# Mutating a nanobody against a bacterial cupin

## The starting design

The starting design was a 117-residue nanobody (VHH) set against a cupin from an Acidobacteriota bacterium, possibly one domain of a larger protein.

Target sequence: MMSRKIVAGSRALIAQVYLKQGALVPLHAHESEQLTYVLQGSLRVVVDGEEAIVRAGEVVHIPSGIAHQAEALADTLELDVFSPVREDWLVDRLDGDG

Starting nanobody: QVQLQESGGGLVQPGGSLRLSCAASGSVSRYSDMGWYRQAPGKQREPVAISNSGGSTYYAEPVKGRFTISRDNAQNKVYLQMNSLKPEDTAVYYCWLWDHARFSVSWGQGTQVTVSS

Here is the predicted structure of the unmutated complex.
């Protein structure tokens, strides 16, 4: 249903994310601020309880710590930008507290 | 592969309480969030409560003050204490697990909660 490719700098991370139609990224929150730019397809996002449809060429902003979820309405290719870097996306599951 | 098993659903009167449990088995990452979604007949699946791997919690607006999520990391279980239940809480409740390190989501099969007089 989902896959990603990641490049990270010291202060920012970009991920190319592919979601098959119907994939649901469950409601969650993280410290890193997020910008999601839809390249192809469309997403139904809920950010802080507010629903929006984000289509190709559009960007949604998710402030630090704000709960959000996303559902792919079609096969969707998106860029997710995070600042600061999402450490949980860079560290294998071995040492999350360190 | 993580497998999830819900329990604790049932029939309860308005104003009553239920406690749902969800056990995760298999290779559970410490970078996993767990929580609950629900789906009423004819409606889309909606979030209920989240327990982040770091211990933070989030609640959907309709359940704030009535539901409490808790988590036992040693046993890889998550619980949903549901108080002051209302007929609109009637739904199938799904446990889920989001593994950030593996970039994967797992869902349980669901447990029915029915609130009816």
């Amino acid at each position: 249903m989902m896959s990603r490719k990641i490049v990270a700098g010291s202060r920012a991370l970009i991920a190319q994310v592919y979601l098959k139609q119907g994939a649901l990224v469950p409601l969650h929150a993280h410290e890193s601020e997020q910008l999601t730019y839809v390249l192809q397809g469309s997403l139904r996002v809920v950010v802080d309880g507010e629903e929006a449809i984000v289509r190709a060429g559009e960007v949604v902003h998710i402030p630090s710590g704000i709960a959000h979820q996303a559902e792919a309405l079609a096969d969707t290719l998106e860029l997710d930008v995070f600042s600061p870097v999402r450490e949980d996306w860079l560290v294998d599951r071995l040492d999350g507290d360190g | 592969q993580v497998q999830l098993q819900e329990s604790g659903g049932g029939l309860v009167q308005p104003g009553g309480s239920l406690r749902l449990s969800c056990a995760a088995s298999g290779s559970v990452s410490r970078y996993s969030d767990m929580g609950w979604y629900r789906q009423a007949p004819g409606k889309q699946r909606e979030p209920v409560a989240i327990s982040n791997s770091g211990g933070s919690t989030y609640y959907a607006e309709p359940v704030k003050g009535r539901f409490t999520i808790s988590r036992d990391n040693a046993q890889n279980k998550v619980y949903l204490q549901m108080n002051s239940l209302k007929p609109e809480d009637t739904a199938v409740y799904y446990c889920w697990l989001w593994d950030h390190a593996r970039f994967s989501v797992s869902w349980g099969q669901g447990t029915q909660v029915t609130v009816s007089s």

Residues are numbered sequentially along each chain, not by an antibody scheme. All structures and binding outcomes here are computer predictions, not measurements.

The nanobody sat with its framework and CDR2 against the target stretch around Leu24, Pro26 and Leu27. Framework Tyr37 hydrogen-bonded to the target's Gln69 and to its Leu27 backbone. CDR3 reached across the target's N-terminal strand, Met2 to Arg4, toward Arg86 and the helical residues Asp88 and Trp89, while CDR1 met the same helical region.

Each candidate was built from, and compared with, the best design up to that point, called the parent.

## Val28→Ile/Trp96→Thr

The nanobody's Val28, in CDR1, had no lasting contact with the target, while Trp96 in CDR3 lay against the target's Pro26. Together, these mutations were predicted to stabilize the complex greatly, and both were kept.

Ile28 remained off the interface and Thr96 only grazed Pro26, but the nanobody's His100 gained contact with the target's His28. Removing a bulky indole may have let CDR3 settle better, although neither mutation was tested alone.

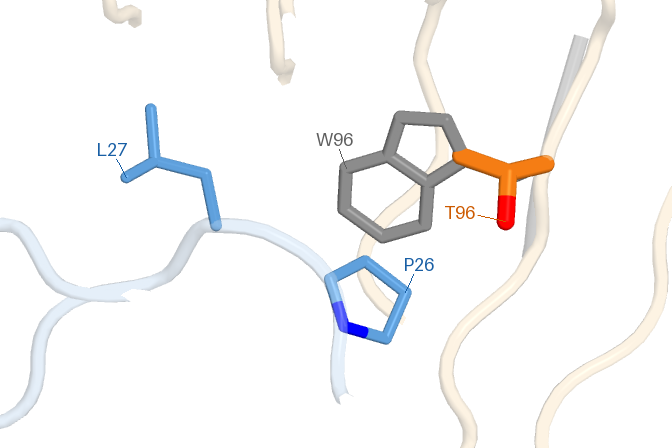
Trp96→Thr near target Pro26 and Leu27, with the old side chain in gray, the new one in orange and target residues in blue. The close-ups each come from a single predicted structure, whose polar contacts are dashed; some don't hold up in repeat predictions, and the text doesn't count them.

## Asn52→Gln/Ser56→Arg/Tyr58→Trp

In CDR2, Asn52 hydrogen-bonded to the backbone of the target's Ala29, Ser56 made no consistent contact, and Tyr58 rested on the target's Leu27 and Ala67. Predicted binding was stronger, so this candidate became the parent.

Gln52 preserved the hydrogen bond, Arg56 brushed the target's Ala29 and Gly65, and Trp58 kept Leu27 while leaving Ala67. Longer side chains may have covered this loop surface better, but the contacts singled out no cause.

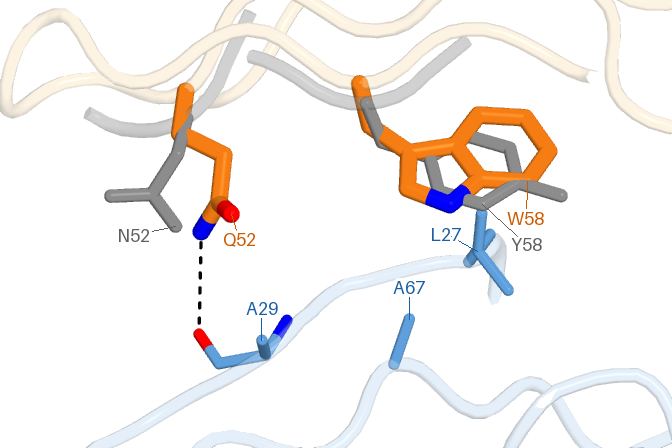
Tyr58→Trp and Asn52→Gln beside target Leu27, Ala29 and Ala67.

## Asp33→Thr/Ser104→Gln

Asp33 in CDR1 skimmed the target's His28, and Ser104 in CDR3 had no regular partner. The pair was expected to hurt binding and was dropped.

Thr33 pressed more closely against His28 and Gln104 stayed clear of the target, while framework Tyr37 lost the target's Leu24. Giving up a carboxylate near a histidine might have cost more than the closer packing returned.

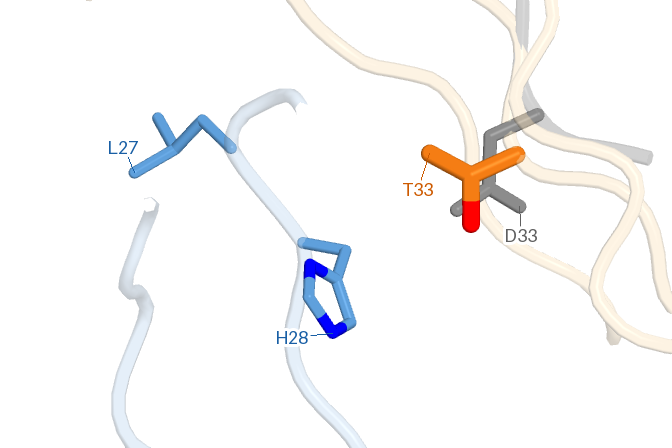
Asp33→Thr with target Leu27 and His28.

## Phe103→Glu

Phe103 in CDR3 nestled among the target's Met2, Ser3, Arg4, Val17 and Trp89. Glutamate here was computed to be highly unfavorable, and the parent stood.

The candidate could not be placed reliably on the target. Although Arg4 offered a positive charge nearby, the pocket was largely nonpolar, and a carboxylate would probably have paid heavily to shed its water without replacing the ring's packing.

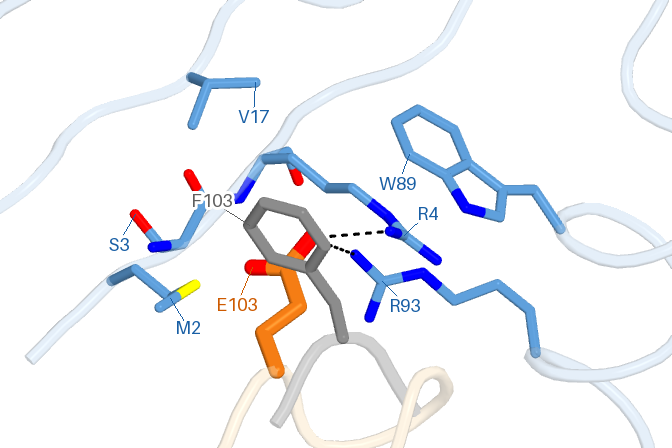
Phe103→Glu among target Met2, Ser3, Arg4, Val17, Trp89 and Arg93.

## Ile50→Phe/His100→Tyr/Val105→Leu

Ile50 in CDR2 leaned on the target's Leu27. In CDR3, His100 touched the target's His28 and Asp88, hydrogen-bonded to Arg86, and formed a backbone hydrogen bond with Arg4, while Val105 contacted Met2 and Pro26. Enlarging all three was predicted to destabilize the complex severely, and none was retained.

Phe50 added His28 to its contacts, but Tyr100 lost Arg86 and Asp88, and Leu105 traded Met2 for Leu24. Elsewhere, the nanobody's Trp58 reached Ala67 and its Trp98 left His28. The added bulk may have displaced CDR3, though the blame could not be divided.

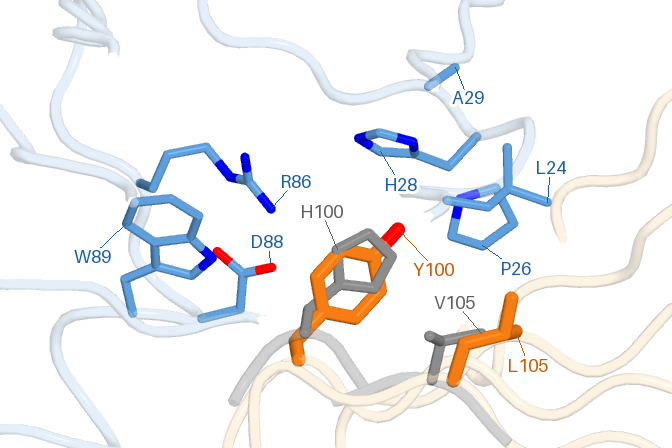
His100→Tyr and Val105→Leu with target Leu24, Pro26, His28, Arg86, Asp88 and Trp89.

## Tyr31→Gly/Arg56→Pro/Phe103→Val

Tyr31 in CDR1 lay against the target's Asp88 and Val91, Arg56 lightly met Ala29 and Gly65, and Phe103 occupied its pocket. This combination was expected to reduce affinity sharply and was discarded.

Gly31 and Pro56 no longer engaged the target. Val103 still reached Met2, Ser3 and Arg4, but not Val17 or Trp89. The nanobody's His100 also lost His28 and Arg86, and Ala101 lost its backbone hydrogen bond with Arg4. An underfilled pocket could have loosened CDR3, with the other mutations perhaps adding to the cost.

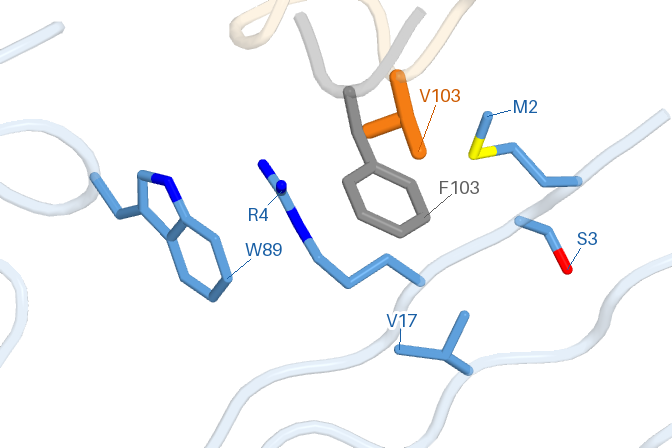
Phe103→Val with target Met2, Ser3, Arg4, Val17 and Trp89.

## Tyr31→Arg/Ile50→Phe/Ser104→Met

In the parent, Tyr31 covered the target's Asp88 and Val91, Ile50 met Leu27, and Ser104 was essentially free of the target. Predicted binding was much weaker with these replacements, so the parent was unchanged.

Arg31 only brushed its partners, Phe50 kept Leu27, Met104 found no partner, and the nanobody's Trp58 picked up Ala67. These modest shifts did not explain so large a drop. Phe50 had now appeared in two poor candidates, making its bulk a suspect.

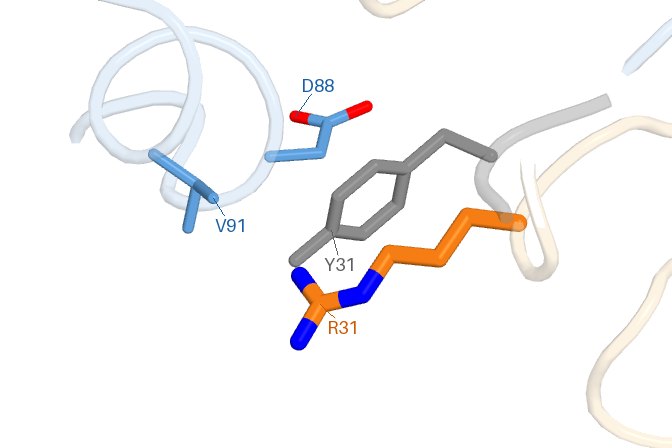
Tyr31→Arg next to target Asp88 and Val91.

## Phe103→Gln

This mutation put a neutral amide in place of the ring held by the target's Met2, Ser3, Arg4, Val17 and Trp89. It was expected to hurt considerably and was not adopted.

Gln103 retained only Arg4 and Trp89. The nanobody's His100 lost its backbone bond with Arg4, and Tyr37 lost Leu24. Charge alone was therefore unlikely to explain the glutamate result: the pocket seemed to need a large nonpolar group.

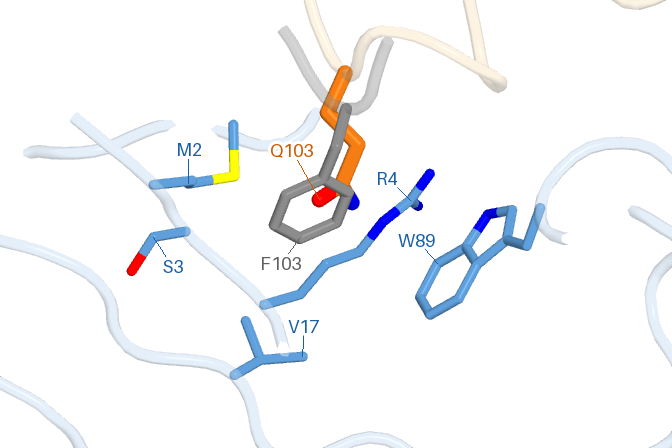
Phe103→Gln surrounded by target Met2, Ser3, Arg4, Val17 and Trp89.

## Trp98→Leu

Trp98 in CDR3 spanned the target's Met2, Val25, Pro26 and His28. Leucine was expected to enhance affinity, and it passed into the new parent.

Leu98 gave up Met2 but held the rest. The nanobody's Thr96 and Trp107 both closed in on Pro26, although Tyr37 lost Leu24. A smaller hydrophobic side chain probably preserved the useful packing while letting its neighbors approach the proline.

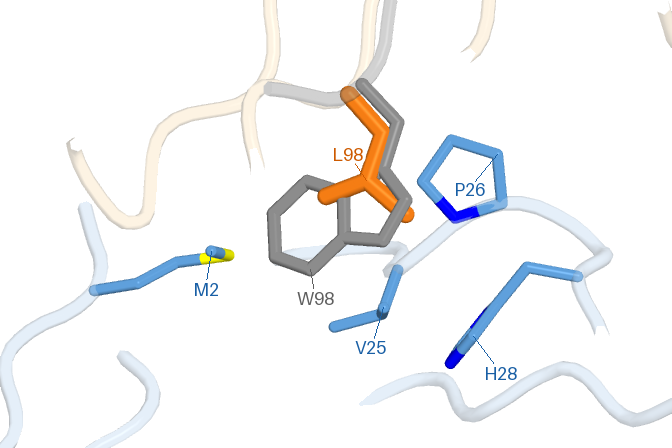
Trp98→Leu against target Met2, Val25, Pro26 and His28.

## Leu98→Arg/Arg102→His/Phe103→Ile

Within CDR3, Leu98 contacted the target's Val25, Pro26 and His28, Arg102 grazed Arg4 and Asp92, and Phe103 filled its pocket. The triple mutation was computed to be strongly unfavorable and was set aside.

No dependable binding arrangement emerged. A charge against the valine and proline, or the loss of the aromatic ring at 103, could each have been responsible.

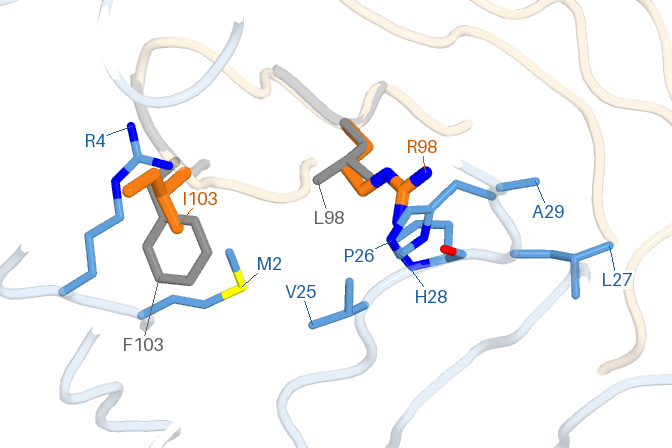
Phe103→Ile and Leu98→Arg, overlaid on the parent's pose, with target Met2, Arg4, Val25, Pro26 and His28.

## Asp33→His/His100→Asn/Ala101→Tyr

Asp33 lay at the edge of the target's His28. His100 engaged the target's His28, Arg86 and Asp88, and both it and Ala101 made backbone hydrogen bonds with Arg4. A large loss of stability was predicted for the complex, and the parent remained.

The model could not settle on a pose. Shortening residue 100 while enlarging 101 may have disturbed the turn facing Arg4, but His33 could also have contributed.

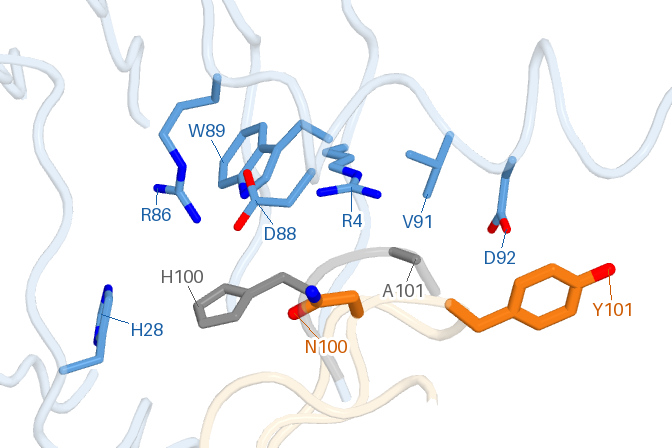
His100→Asn and Ala101→Tyr, superimposed on the parent's pose, near target Arg4, His28, Arg86, Asp88 and Trp89.

## Tyr31→His

The nanobody's Tyr31 rested on the target's helical Asp88 and Val91. With histidine, predicted binding was essentially unchanged, and tyrosine stayed.

His31 kept both contacts, suggesting that a smaller, more polar ring covered this patch adequately.

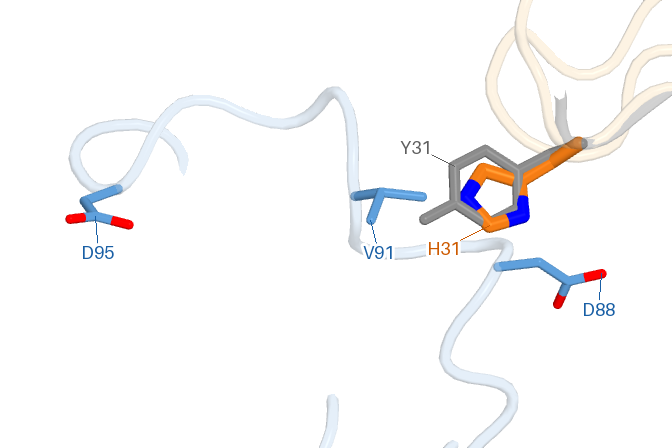
Tyr31→His with target Asp88, Val91 and Asp95.

## Gln52→Asn/Arg56→Ile/Trp58→Tyr

In CDR2, Gln52 bonded to the target's Ala29 backbone, Arg56 skimmed Ala29 and Gly65, and Trp58 lay on Leu27. These mutations, two of them reversions, were expected neither to help nor to hurt, and were not carried forward.

Asn52 and Ile56 made no persistent contact, Tyr58 sat against Ala29, and framework Tyr37 regained Leu24. CDR2 appeared to allow alternative arrangements, which cautioned against crediting its earlier gain to any one residue.

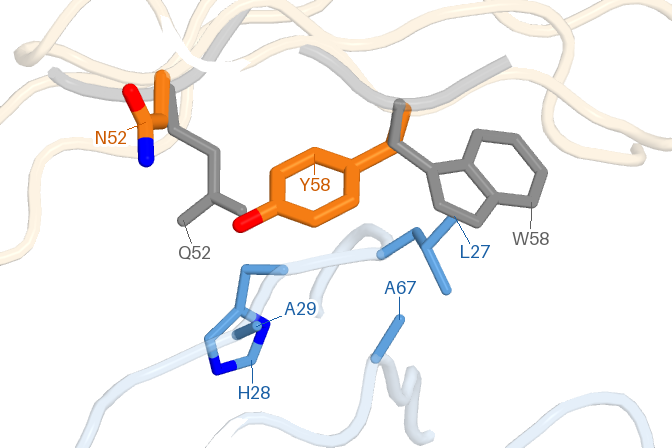
Trp58→Tyr and Gln52→Asn near target Leu27, His28, Ala29 and Ala67.

## Arg56→Leu/His100→Tyr/Arg102→Lys

Arg56 lightly touched the target's Ala29 and Gly65, as Arg102 did Arg4 and Asp92. His100 met His28 and Asp88 and hydrogen-bonded with Arg4 and Arg86. The candidate was expected to have reduced affinity and was rejected.

Leu56 lost contact, while Lys102 behaved like the arginine. Tyr100 kept the Arg4 backbone bond and lay against His28, Arg86, Asp88 and Trp89, but again lacked the hydrogen bond to Arg86. The nanobody's Ile50 left Leu27, and Thr96 and Trp107 left Pro26. The larger ring may have gained local packing at the expense of the wider fit.

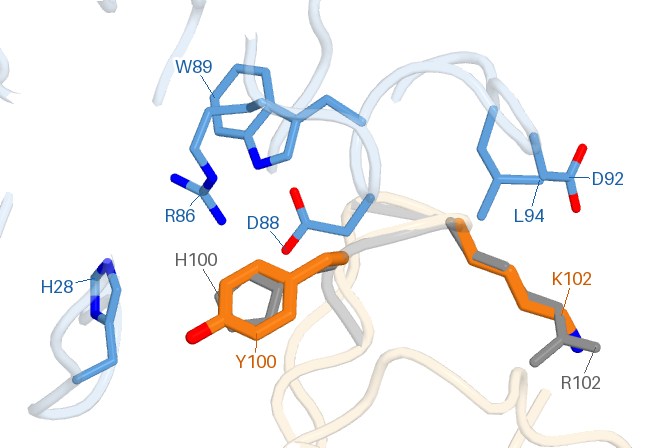
His100→Tyr and Arg102→Lys with target His28, Arg86, Asp88, Trp89 and Asp92.

## Val105→Lys

Val105 in CDR3 sat against the target's Met2 and Pro26. Lysine was predicted to destabilize the complex greatly, so valine remained.

No trustworthy pose was found. A long, charged side chain probably suited this nonpolar spot poorly.

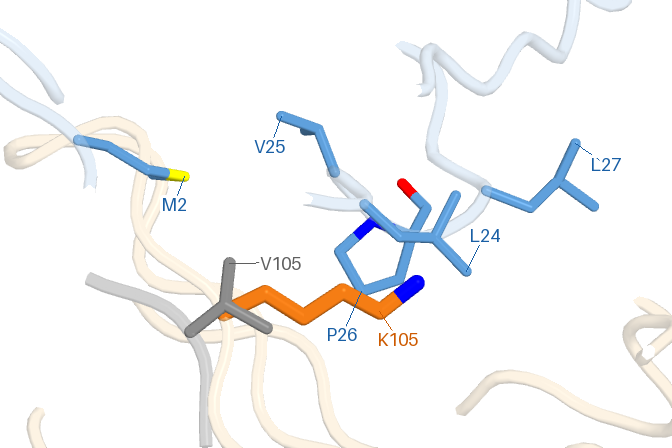
Val105→Lys, placed on the parent's pose, with target Met2, Leu24, Val25, Pro26 and Leu27.

## Asp33→Tyr/Arg102→Lys/Phe103→Ile

Asp33 had glancing contact with the target's His28, and Arg102 with Arg4 and Asp92, while Phe103 reached in to Val17 and Trp89. Binding was predicted to be far weaker, and the candidate was abandoned.

Its placement on the target was uncertain. Ile103 had now featured in two such candidates, hinting that a branched aliphatic group could not replace the flat ring, though a bulky Tyr33 was another possible cause.

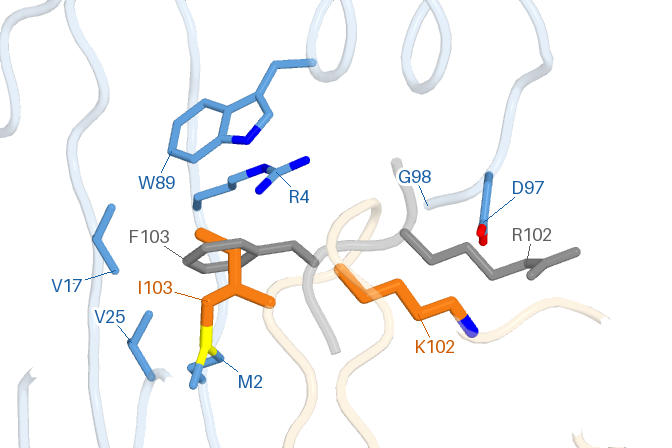
Phe103→Ile and Arg102→Lys with target Met2, Arg4, Val17, Val25 and Trp89.

## Tyr31→Arg

Here arginine alone replaced the tyrosine lying on the target's Asp88 and Val91. The change was computed to be about neutral, and the parent was kept.

Arg31 maintained both contacts, while the nanobody's Tyr37 gained Leu24 and Gln52 gained His28. A positive charge near Asp88 brought no evident benefit. The earlier drop with Arg31 thus more likely came from Phe50 or Met104, although the parent had since changed.

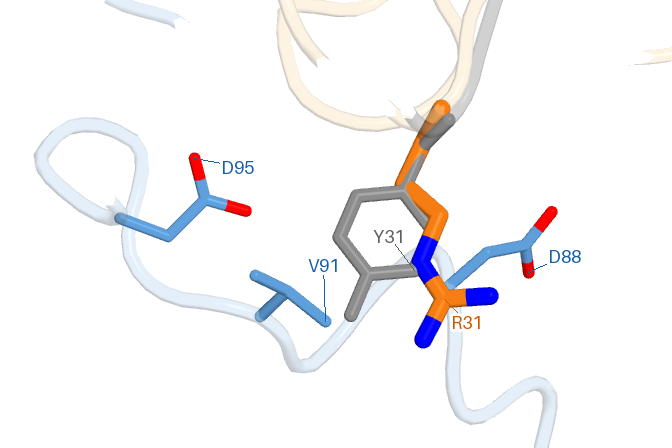
Tyr31→Arg beside target Asp88, Val91 and Asp95.

## Tyr31→Trp/Ile50→Leu

Tyr31 contacted the target's Asp88 and Val91, and Ile50 contacted Leu27. This pair was expected to hurt and was not taken up.

Trp31 preserved its contacts, but Leu50 only grazed Leu27 and His28, and the nanobody's Thr96 and Trp107 slipped off Pro26. Since position 31 had tolerated histidine and arginine, the altered branching at 50 was the likelier cause, though it was not isolated.

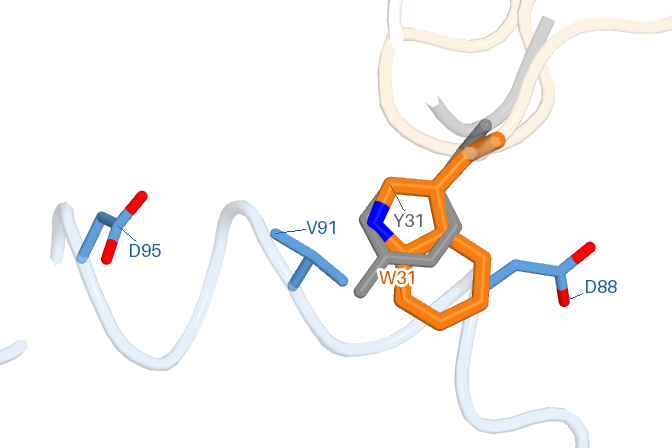
Tyr31→Trp with target Asp88, Val91 and Asp95.

## The resulting design

The best design carried Val28→Ile/Asn52→Gln/Ser56→Arg/Tyr58→Trp/Trp96→Thr/Trp98→Leu. Its predicted binding was much stronger than that of the start, and its interface was modelled with confidence.

Final nanobody: QVQLQESGGGLVQPGGSLRLSCAASGSISRYSDMGWYRQAPGKQREPVAISQSGGRTWYAEPVKGRFTISRDNAQNKVYLQMNSLKPEDTAVYYCTLLDHARFSVSWGQGTQVTVSS

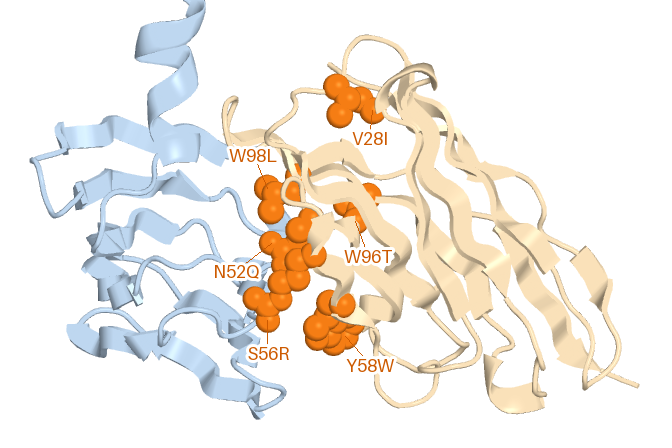
The whole final complex, with the target in pale blue, the nanobody in pale orange and side chains that differ from the start as orange spheres.

## What this target wants from a binder

The predictions favored a large nonpolar ring, Phe103, in the pocket formed by the target's Met2, Ser3, Arg4, Val17 and Trp89. Polar replacements fared very poorly alone, as did aliphatic ones in combinations. Nearby, they favored keeping His100, with its hydrogen bond to the target's Arg86, and the backbone bonds from His100 and Ala101 to Arg4.

Around the target's Pro26, modest uncharged side chains were preferred: Thr96, Leu98 and Val105, flanked by framework Tyr37 and Trp107. The target's Leu27 was covered by the nanobody's Pro47, Ile50 and Trp58, with Tyr37 bonding to its backbone and to Gln69. Binder position 31 and the CDR2 positions 52, 56 and 58 allowed more variety.

The predictions argued against removing the ring at 103, putting charge or excess bulk on the Pro26 patch and, less conclusively, replacing Asp33 or Ile50. Overall, they favored side chains sized to let their neighbors reach the target too.